Reading side-chain swaps in an antibody modelled against DsrE

The starting design is an antibody Fv, a heavy and a light variable domain, set against the bacterial sulfur reduction protein DsrE. Nothing here is measured in a lab: the structures and the effect of every swap are computed predictions.

Target: MDKTLAFIITKDKHINYIVGLVSAAAKKNYDIKIFIMDRGVFLTENDKFISIIKKNNIGNVSVCEYSCNVNGVSSRTKEFNYASQFENAKMINKLKKHDRIVLF

Starting design: VH: EVQLVQSGAEVKEPGSSVKVSCKASGGTFGTSFISWVRQAPGQGLEWMGVIIPRWQAANYAQKFQGRVTITADESTTTVYMELSSLRSDDTALYYCARQTLKEVSESFGVIILDPWGQGTLVTVSS VL: AIRMTQSPSSLSASVGDRVTITCRASQSISRYVNWYQQKPGKAPKVLIYGASSLQSGVPSRFSGSGSGTDFTLTISRLQPEDFATYYCQQLTLTDASFGGGTKVEIK

A model of the two together, with the target as the first chain:
């Protein structure tokens, strides 16, 4: 059984590196979960990032609504789940001991 | 009931490093977010960074990026904050604090810092 | 990062006075504001969370209001134990900022 690999994205830097890692993880049969918050929400407007999510059918992308509002990100992408800060915190707290987390 | 107990006061020379410990008791440790906050004498509160202990996943305030390292040891339920290249303006009380989810209503909640450690005074002098 | 601008930086008041402290966020932050009280030699403690919710054990003379960019902490009838420094705070899972603080002193 493949382990969950969670990405916590907090910055709008290193976009190419993030896209590369997500793409590689998708090819290696990881259960991918992506949490986007703070300035990381600008990735939700990045065509390269959106494309890799669609191409790899990544269904677990959760975006902090609060962070979108404070950064002026008003666009919404159907593939992403826009959730409150509280809801995102609860989802992260449910990650299991054997899961892996990478924070950007 | 969660309690956070910090290591004792330290006197350091400029250019050195300090490592402050924060031992947690009670509650869940590994998935709890632990923040570090400092306060220079007579000054306000300044957030330094946060860690998720189980995964050593840390994020730092931009001001401290490159000088601060936050780590954790789940076996001892202890979080550490290390600040390097100390300057006199790093003289401060250093606090650890737990991030706690507070529900306000069915659809709305926030994160608070509660509880706090007692603080560790770090004095940087030549 | 979100800047929290707190005013006044200090104020003098008498027991029984109504005290108002304001906090302005550099961008709209909805109701994601917490208020802390700090007495000399002690760690801060939370008073108000989510702009207006009172933490358990906090007297009802404390109240908070606001949404968007402008937030207020009010002490309706100042008591001797309320002379302290007060901080507003914006906090996410991975980032935080505090206002500069308001020291409430006895007149």
């Amino acid at each position: 059984m493949d382990k969950t690999l969670a990405f916590i994205i907090t910055k709008d830097k290193h976009i190419n590196y993030i896209v590369g890692l997500v793409s590689a993880a998708a090819k290696k049969n990881y259960d991918i979960k992506i949490f986007i918050m703070d300035r990381g929400v600008f990735l939700t407007e990045n065509d390269k990032f959106i494309s890799i999510i669609k191409k790899n059918n990544i269904g677990n992308v959760s975006v902090c609504e609060y962070s979108c509002n404070v950064n002026g990100v008003s666009s919404r992408t159907k593939e992403f789940n826009y959730a409150s800060q509280f809801e995102n915190a609860k989802m992260i707290n449910k990650l299991k001991k054997h899961d892996r987390i990478v924070l950007f | 009931e969660v309690q956070l107990v910090q290591s004792g006061a330290e006197v350091k020379e400029p250019g050195s490093s300090v490592k402050v410990s924060c031992k947690a008791s009670g509650g869940t440790f590994g998935t709890s977010f632990i923040s570090w906050v400092r306060q220079a004498p007579g000054q306000g509160l300044e957030w330094m960074g946060v860690i998720i202990p189980r995964w050593q996943a840390a994020n730092y305030a931009q001001k401290f990026q490159g000088r601060v390292t936050i780590t954790a040891d789940e076996s001892t339920t202890t979080v550490y904050m290390e600040l390097s290249s100390l300057r006199s303006d790093d003289t401060a009380l250093y606090y650890c604090a737990r991030q706690t989810l507070k529900e306000v209503s069915e659809s709305f909640g926030v994160i608070i810092l509660d509880p706090w450690g007692q603080g560790t005074l770090v004095t940087v002098s030549s | 990062a979100i800047r929290m601008t707190q005013s006044p930086s200090s104020l003098s008041a008498s027991v029984g006075d109504r005290v108002t402290i304001t906090c302005r966020a550099s961008q709209s932050i909805s109701r994601y504001v917490n208020w802390y009280q700090q007495k000399p030699g002690k760690a801060p403690k939370v008073l108000i969370y989510g702009a207006s919710s009172l933490q358990s054990g906090v007297p009802s003379r404390f109240s908070g209001s606001g949404s968007g960019t402008d937030f207020t902490l009010t002490i309706s009838r100042l008591q001797p134990e309320d002379f302290a420094t007060y901080y507003c705070q914006q906090l996410t899972l991975t980032d935080a900022s505090f206002g500069g603080g308001t020291k409430v002193e006895i007149k």

Numbering runs sequentially along each chain, not by an antibody scheme. Heavy CDR-H2 lies across the target's last strand and the loop before it, from L95 to L103. CDR-H3 meets the helix bearing target Q85, F86 and A89, while the light chain covers target M37, D38, Y66 and V70. Each design is compared with the parent sequence, the best one so far.

Light D95, in CDR-L3, sits near target D38, one negative charge beside another. Is it true that light D95Y would impair predicted recognition?

Result: Not true; predicted recognition stays about steady, and the parent sequence stands. The tyrosine hardly reaches D38, and light T92 picks up target Q85. Removing the like charge brings no evident benefit here.

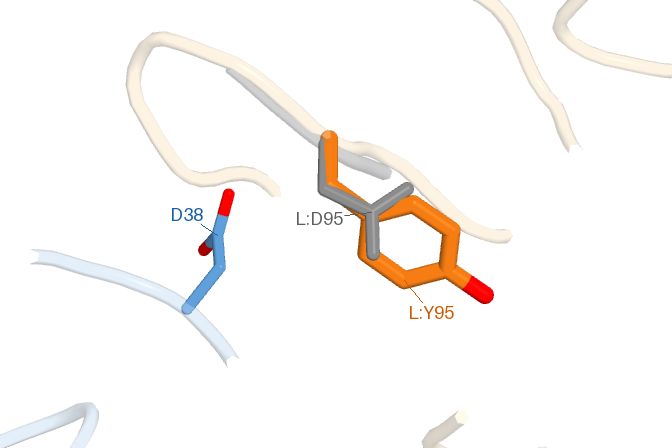
Light D95Y beside target D38, with the old side chain gray, the new one orange and target residues blue. Dashes in these pictures mark polar contacts in a single prediction; the text follows the consensus of the predictions, so the two can differ.

Heavy T31, in CDR-H1, grazes target N93, and light Y32, in CDR-L1, rests on target Y66 and Q85. Does a design with heavy T31A and light Y32I gain or lose predicted affinity?

Result: It gains predicted affinity, and both swaps enter the parent sequence. A31 still only grazes N93. I32 keeps Y66 but gives up Q85, which light T92 now contacts. A smaller hydrophobic side chain may suffice beside Y66, though neither swap can be credited separately.

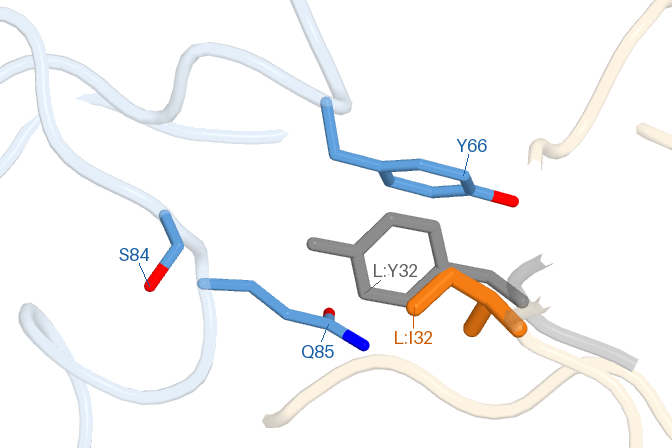
Light Y32I with target Y66, S84 and Q85.

Heavy W55, in CDR-H2, lies against target L95, D99 and I101 and hydrogen-bonds to the D99 backbone. Does heavy W55Y improve modelled binding?

Result: Yes, modelled binding goes up, and the swap is kept. Y55 hydrogen-bonds to the backbone of target L95 and K96 while lying against D99 and I101, and heavy A57 also reaches I101. Tyrosine probably suits this spot because its ring covers the hydrophobic surface while its hydroxyl reaches the loop's backbone.

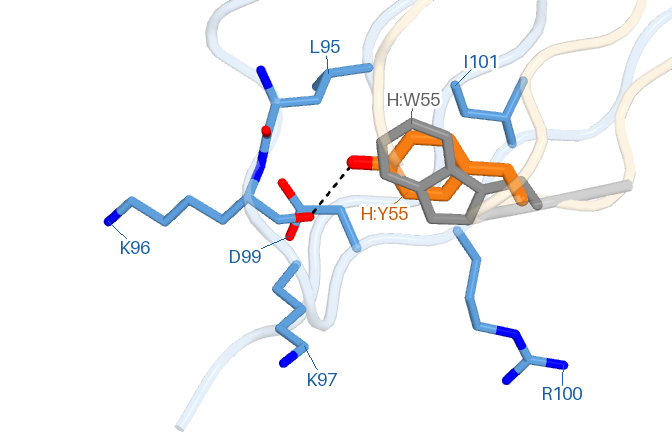
Heavy W55Y with target L95, K96, K97, D99, R100 and I101.

Heavy K102, in CDR-H3, only brushes target F86. Is the K102R design predicted to be a poorer binder than the parent sequence?

Result: No, it is a roughly equivalent binder in the prediction, and is not kept. Arginine brushes F86 too, so trading one long, positive side chain for another seems to matter little at this edge.

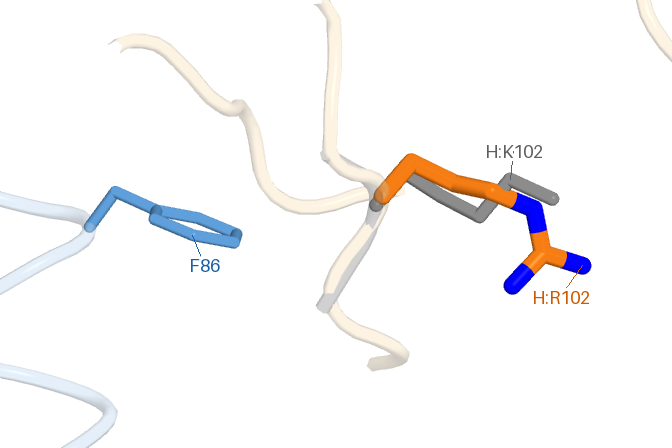
Heavy K102R near target F86.

Light D95 still faces the like charge of target D38. Does the light D95S design retain less predicted affinity than the parent sequence?

Result: No, it is expected to retain about the same, and D95 stays. Serine makes scant contact with D38. With both a large and a small neutral residue changing little, the repulsion is probably a minor cost.

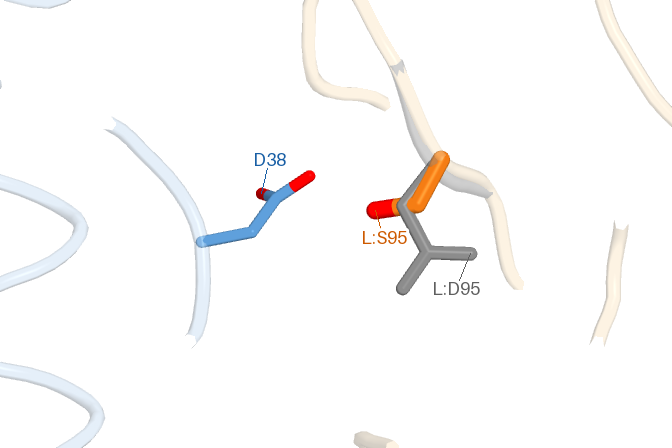
Light D95S beside target D38.

Heavy R54 leans on target K97, heavy G109 skims target F86, and light L93 sits against target M37 and A89. Is it true that heavy R54W, heavy G109Y and light L93I together would impair predicted recognition?

Result: True, predicted recognition is severely impaired, and the design is dropped. The model finds no reliable placement, so there are no new contacts to read. Added bulk or altered branching could disturb the fit, but the cause cannot be assigned.

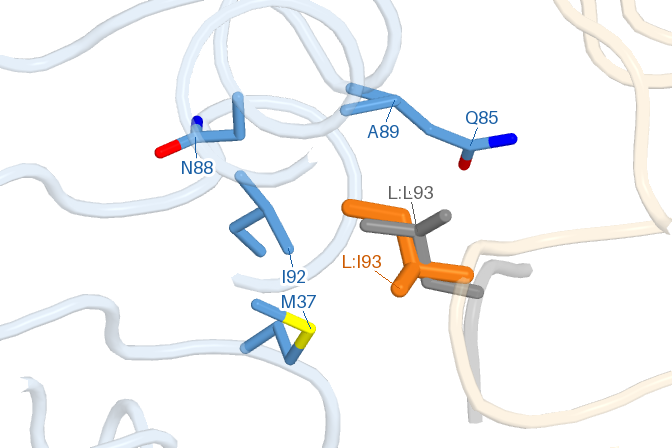
Light L93I with target M37, Q85, N88, A89 and I92.

Light Q90, in CDR-L3, both touches and hydrogen-bonds to target Y66, while heavy R54 and G109 lie by target K97 and F86. Does combining heavy R54D, heavy G109T and light Q90V gain or lose predicted affinity?

Result: It loses a great deal of predicted affinity and is set aside. Again the binding position is uncertain. Valine cannot make glutamine's side-chain hydrogen bond, and threonine restricts a backbone that glycine leaves flexible, but any of the swaps could be responsible.

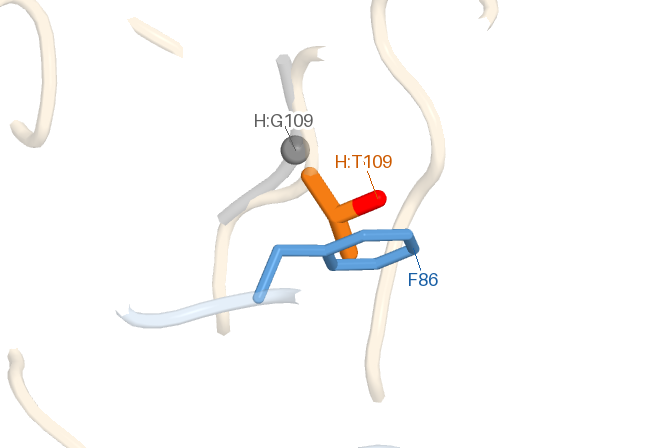
Heavy G109T near target F86, with the variant laid onto the earlier design's pose.

Heavy Y55 bonds to the backbone of target L95 and K96, whereas heavy F108 has no stable target contact. Do heavy Y55H and F108Y improve modelled binding?

Result: No, modelled binding is far worse, and neither is kept. H55 still touches D99 and I101 but bonds to the D99 backbone instead, and Y108 just grazes F86. Light Q27 also loses a hydrogen bond to the target V70 backbone. Histidine may be too short to reach where tyrosine does, though F108Y could contribute.

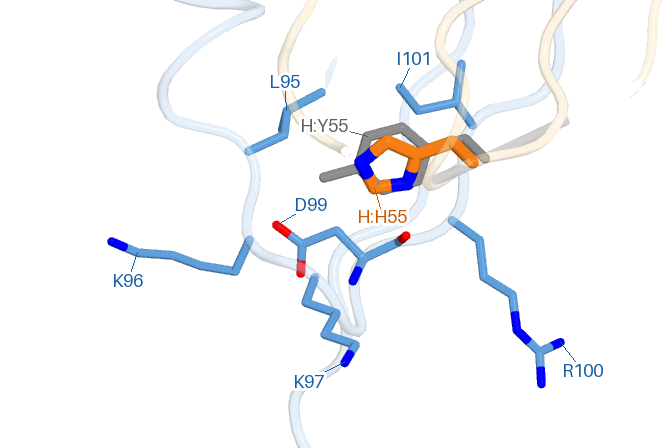
Heavy Y55H with target L95, K96, K97, D99, R100 and I101.

Light Q90 holds target Y66 through packing and a hydrogen bond. Is the light Q90F design predicted to be a poorer binder than the parent sequence?

Result: Yes, it is predicted to be far poorer, with no dependable bound arrangement, so Q90 stays. This lone swap suggests that the position needs glutamine's polar amide or slimmer shape, which would also fit the outcome of the design containing Q90V.

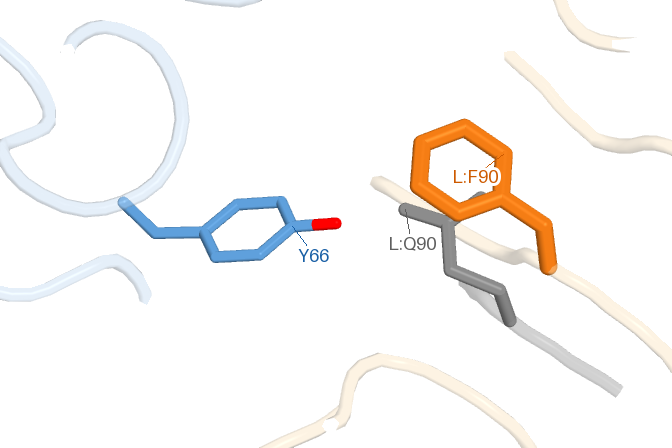
Light Q90F beside target Y66.

Heavy S105 makes no lasting target contact, heavy V110 brushes target F86, and light L91 bonds through its backbone to target Q85. Does a design with heavy S105D, heavy V110I and light L91N retain less predicted affinity?

Result: No, it holds more predicted affinity and becomes the parent sequence. D105 stays clear of the target, I110 brushes F86, and N91 keeps the backbone bond. These unchanged contacts do not explain the gain.

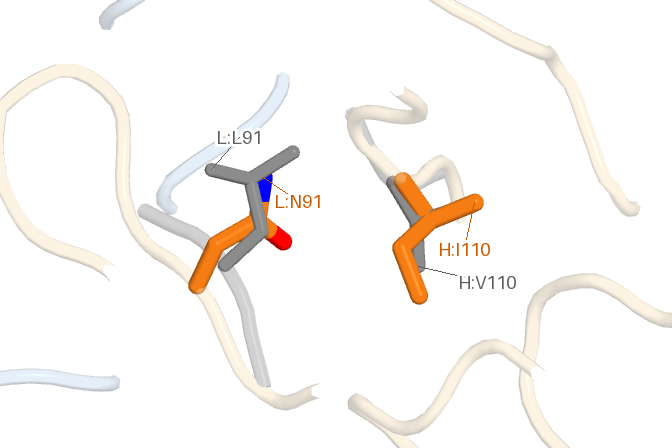
Light L91N and heavy V110I, with no target residue close enough to be drawn.

In CDR-H2, heavy R54 meets target K97, Y55 bonds to the target's L95 and K96 backbone, and A58 skims target L103. Is it true that heavy R54K, Y55H and A58L would impair predicted recognition?

Result: True, predicted recognition is sharply impaired, and the parent sequence stands. L58 settles against target I8 and L103, and heavy E103 reaches F86. However, K54 nearly leaves K97, H55 keeps only I101, heavy A57 loses I101 and L103, and heavy N59 loses its bond to K11. The new packing apparently cannot offset the loop's wider losses.

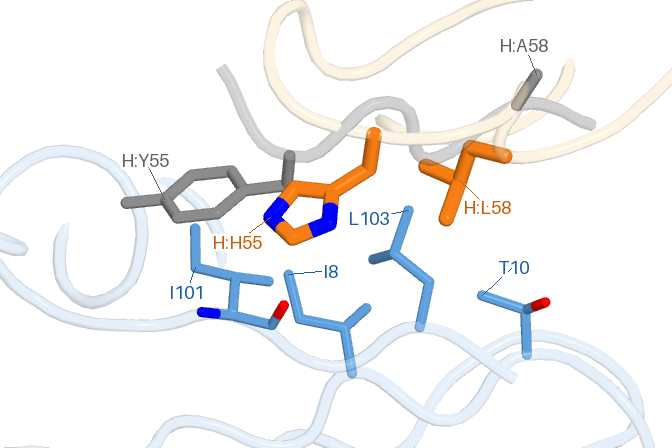
Heavy Y55H and A58L with target I8, T10, I101 and L103, the old binder laid onto the new pose.

Heavy Q56 has no consistent target contact, heavy K102 brushes target F86, and light D95 remains near target D38. Does combining heavy Q56N, heavy K102M and light D95S gain or lose predicted affinity?

Result: It gains predicted affinity, and all three are carried forward. N56 remains off the target and M102 brushes F86, but S95 now hydrogen-bonds to D38, and heavy A31 settles onto N93. The new bond may help, yet D95S alone changed little earlier, so the other swaps or the altered background may matter.

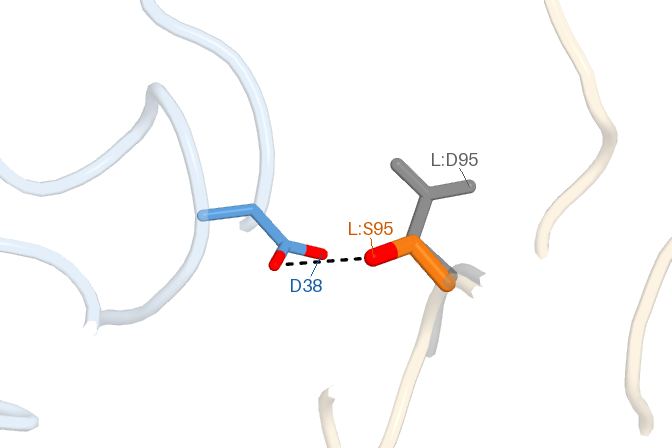
Light D95S with target D38.

Heavy Y55 rests on target D99 and I101 and bonds to the L95 and K96 backbone. Does heavy Y55L improve modelled binding?

Result: No, modelled binding is much worse, and tyrosine stays. Leucine keeps only I101. Heavy R54 gains a bond to the target L95 backbone and heavy L101 reaches K90, but heavy A31, A57 and N59 lose N93, I101 and T10 respectively. Hydrophobic contact alone seems insufficient here.

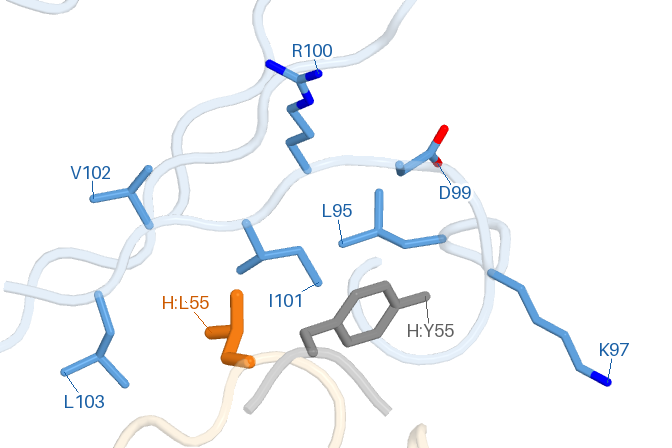
Heavy Y55L with target L95, K97, D99, R100, I101, V102 and L103.

Heavy L101 covers target F86 and A89, heavy G109 skims F86, and light L93 meets target M37 and A89. Is a design with heavy L101K, heavy G109S and light L93K predicted to be a poorer binder?

Result: Yes, it is far poorer in the prediction, cannot be placed with confidence, and is discarded. Putting charged lysines against hydrophobic surface is a plausible cause. Still, every design that replaces G109 fares this way, so its loss may contribute.

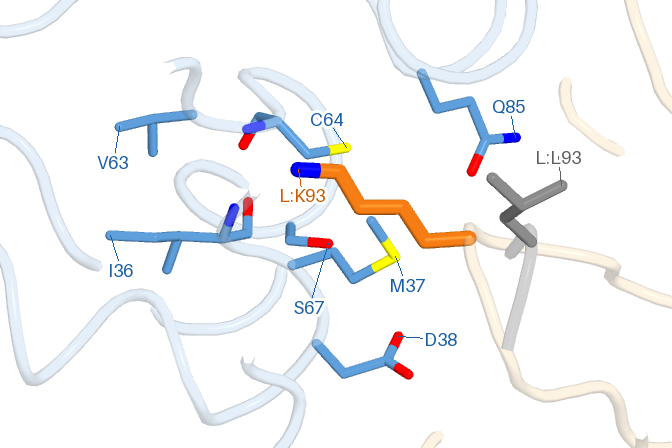
Light L93K with target I36, M37, D38, V63, C64, S67 and Q85, the variant laid onto the earlier design's pose.

Heavy Y55 spans from target I101 to the L95 and K96 backbone. Does the heavy Y55V design retain less predicted affinity than the parent sequence?

Result: Yes, it is expected to retain much less, and is not kept. Valine touches only I101. Heavy I52 gains target L103, R54 bonds to the K96 backbone and L101 reaches K90, while A57 loses I101 and N59 loses T10. As with leucine, shifts nearby do not seem to replace tyrosine's reach and hydroxyl.

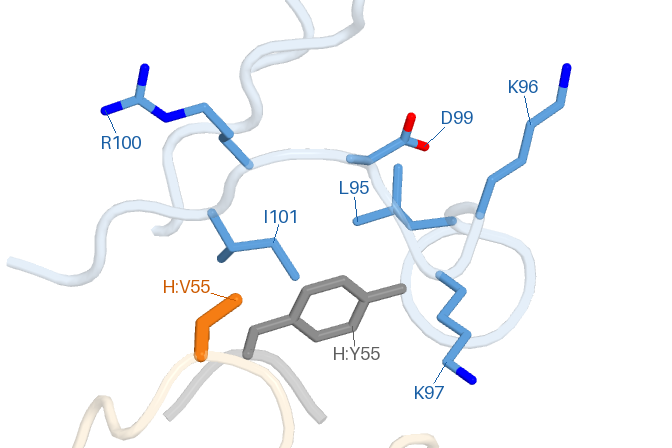
Heavy Y55V with target L95, K96, K97, D99, R100 and I101.

The best design carries heavy T31A, W55Y, Q56N, K102M, S105D and V110I, with light Y32I, L91N and D95S. It is predicted to bind far better than the start, with a confidently modelled interface.

Final design: VH: EVQLVQSGAEVKEPGSSVKVSCKASGGTFGASFISWVRQAPGQGLEWMGVIIPRYNAANYAQKFQGRVTITADESTTTVYMELSSLRSDDTALYYCARQTLMEVDESFGIIILDPWGQGTLVTVSS VL: AIRMTQSPSSLSASVGDRVTITCRASQSISRIVNWYQQKPGKAPKVLIYGASSLQSGVPSRFSGSGSGTDFTLTISRLQPEDFATYYCQQNTLTSASFGGGTKVEIK

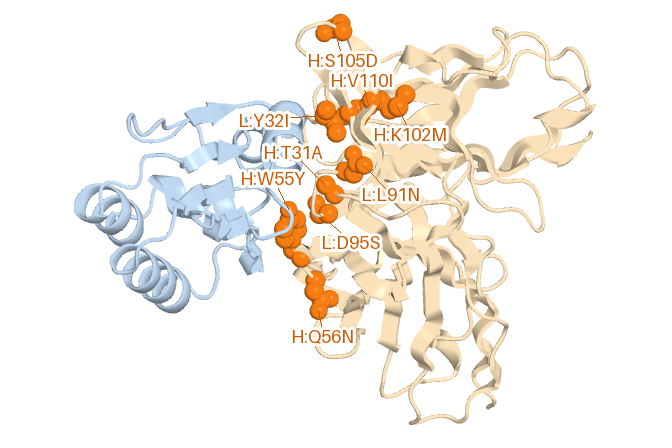
The final complex, with the target pale blue, the binder pale orange and side chains that differ from the start as orange spheres.

Against this target, the predictions most clearly favor tyrosine at heavy 55, joining I101 to the backbone of L95 and K96, and glutamine at light 90, bonded to target Y66. The favored design also sets small heavy A57 against target I101 and L103, polar heavy N59 by T10 and K11, and hydrophobic heavy L101 and light L93 over F86, A89 and M37. Light I29 and I32 flank Y66, and the hydroxyl-bearing light T92, T94 and S95 bond to D38.

The predictions disfavor leucine, valine and probably histidine at heavy 55, and phenylalanine or probably valine at light 90. Replacing heavy R54, L101 or G109, or light L93, also looks risky, although those positions are only ever changed alongside others.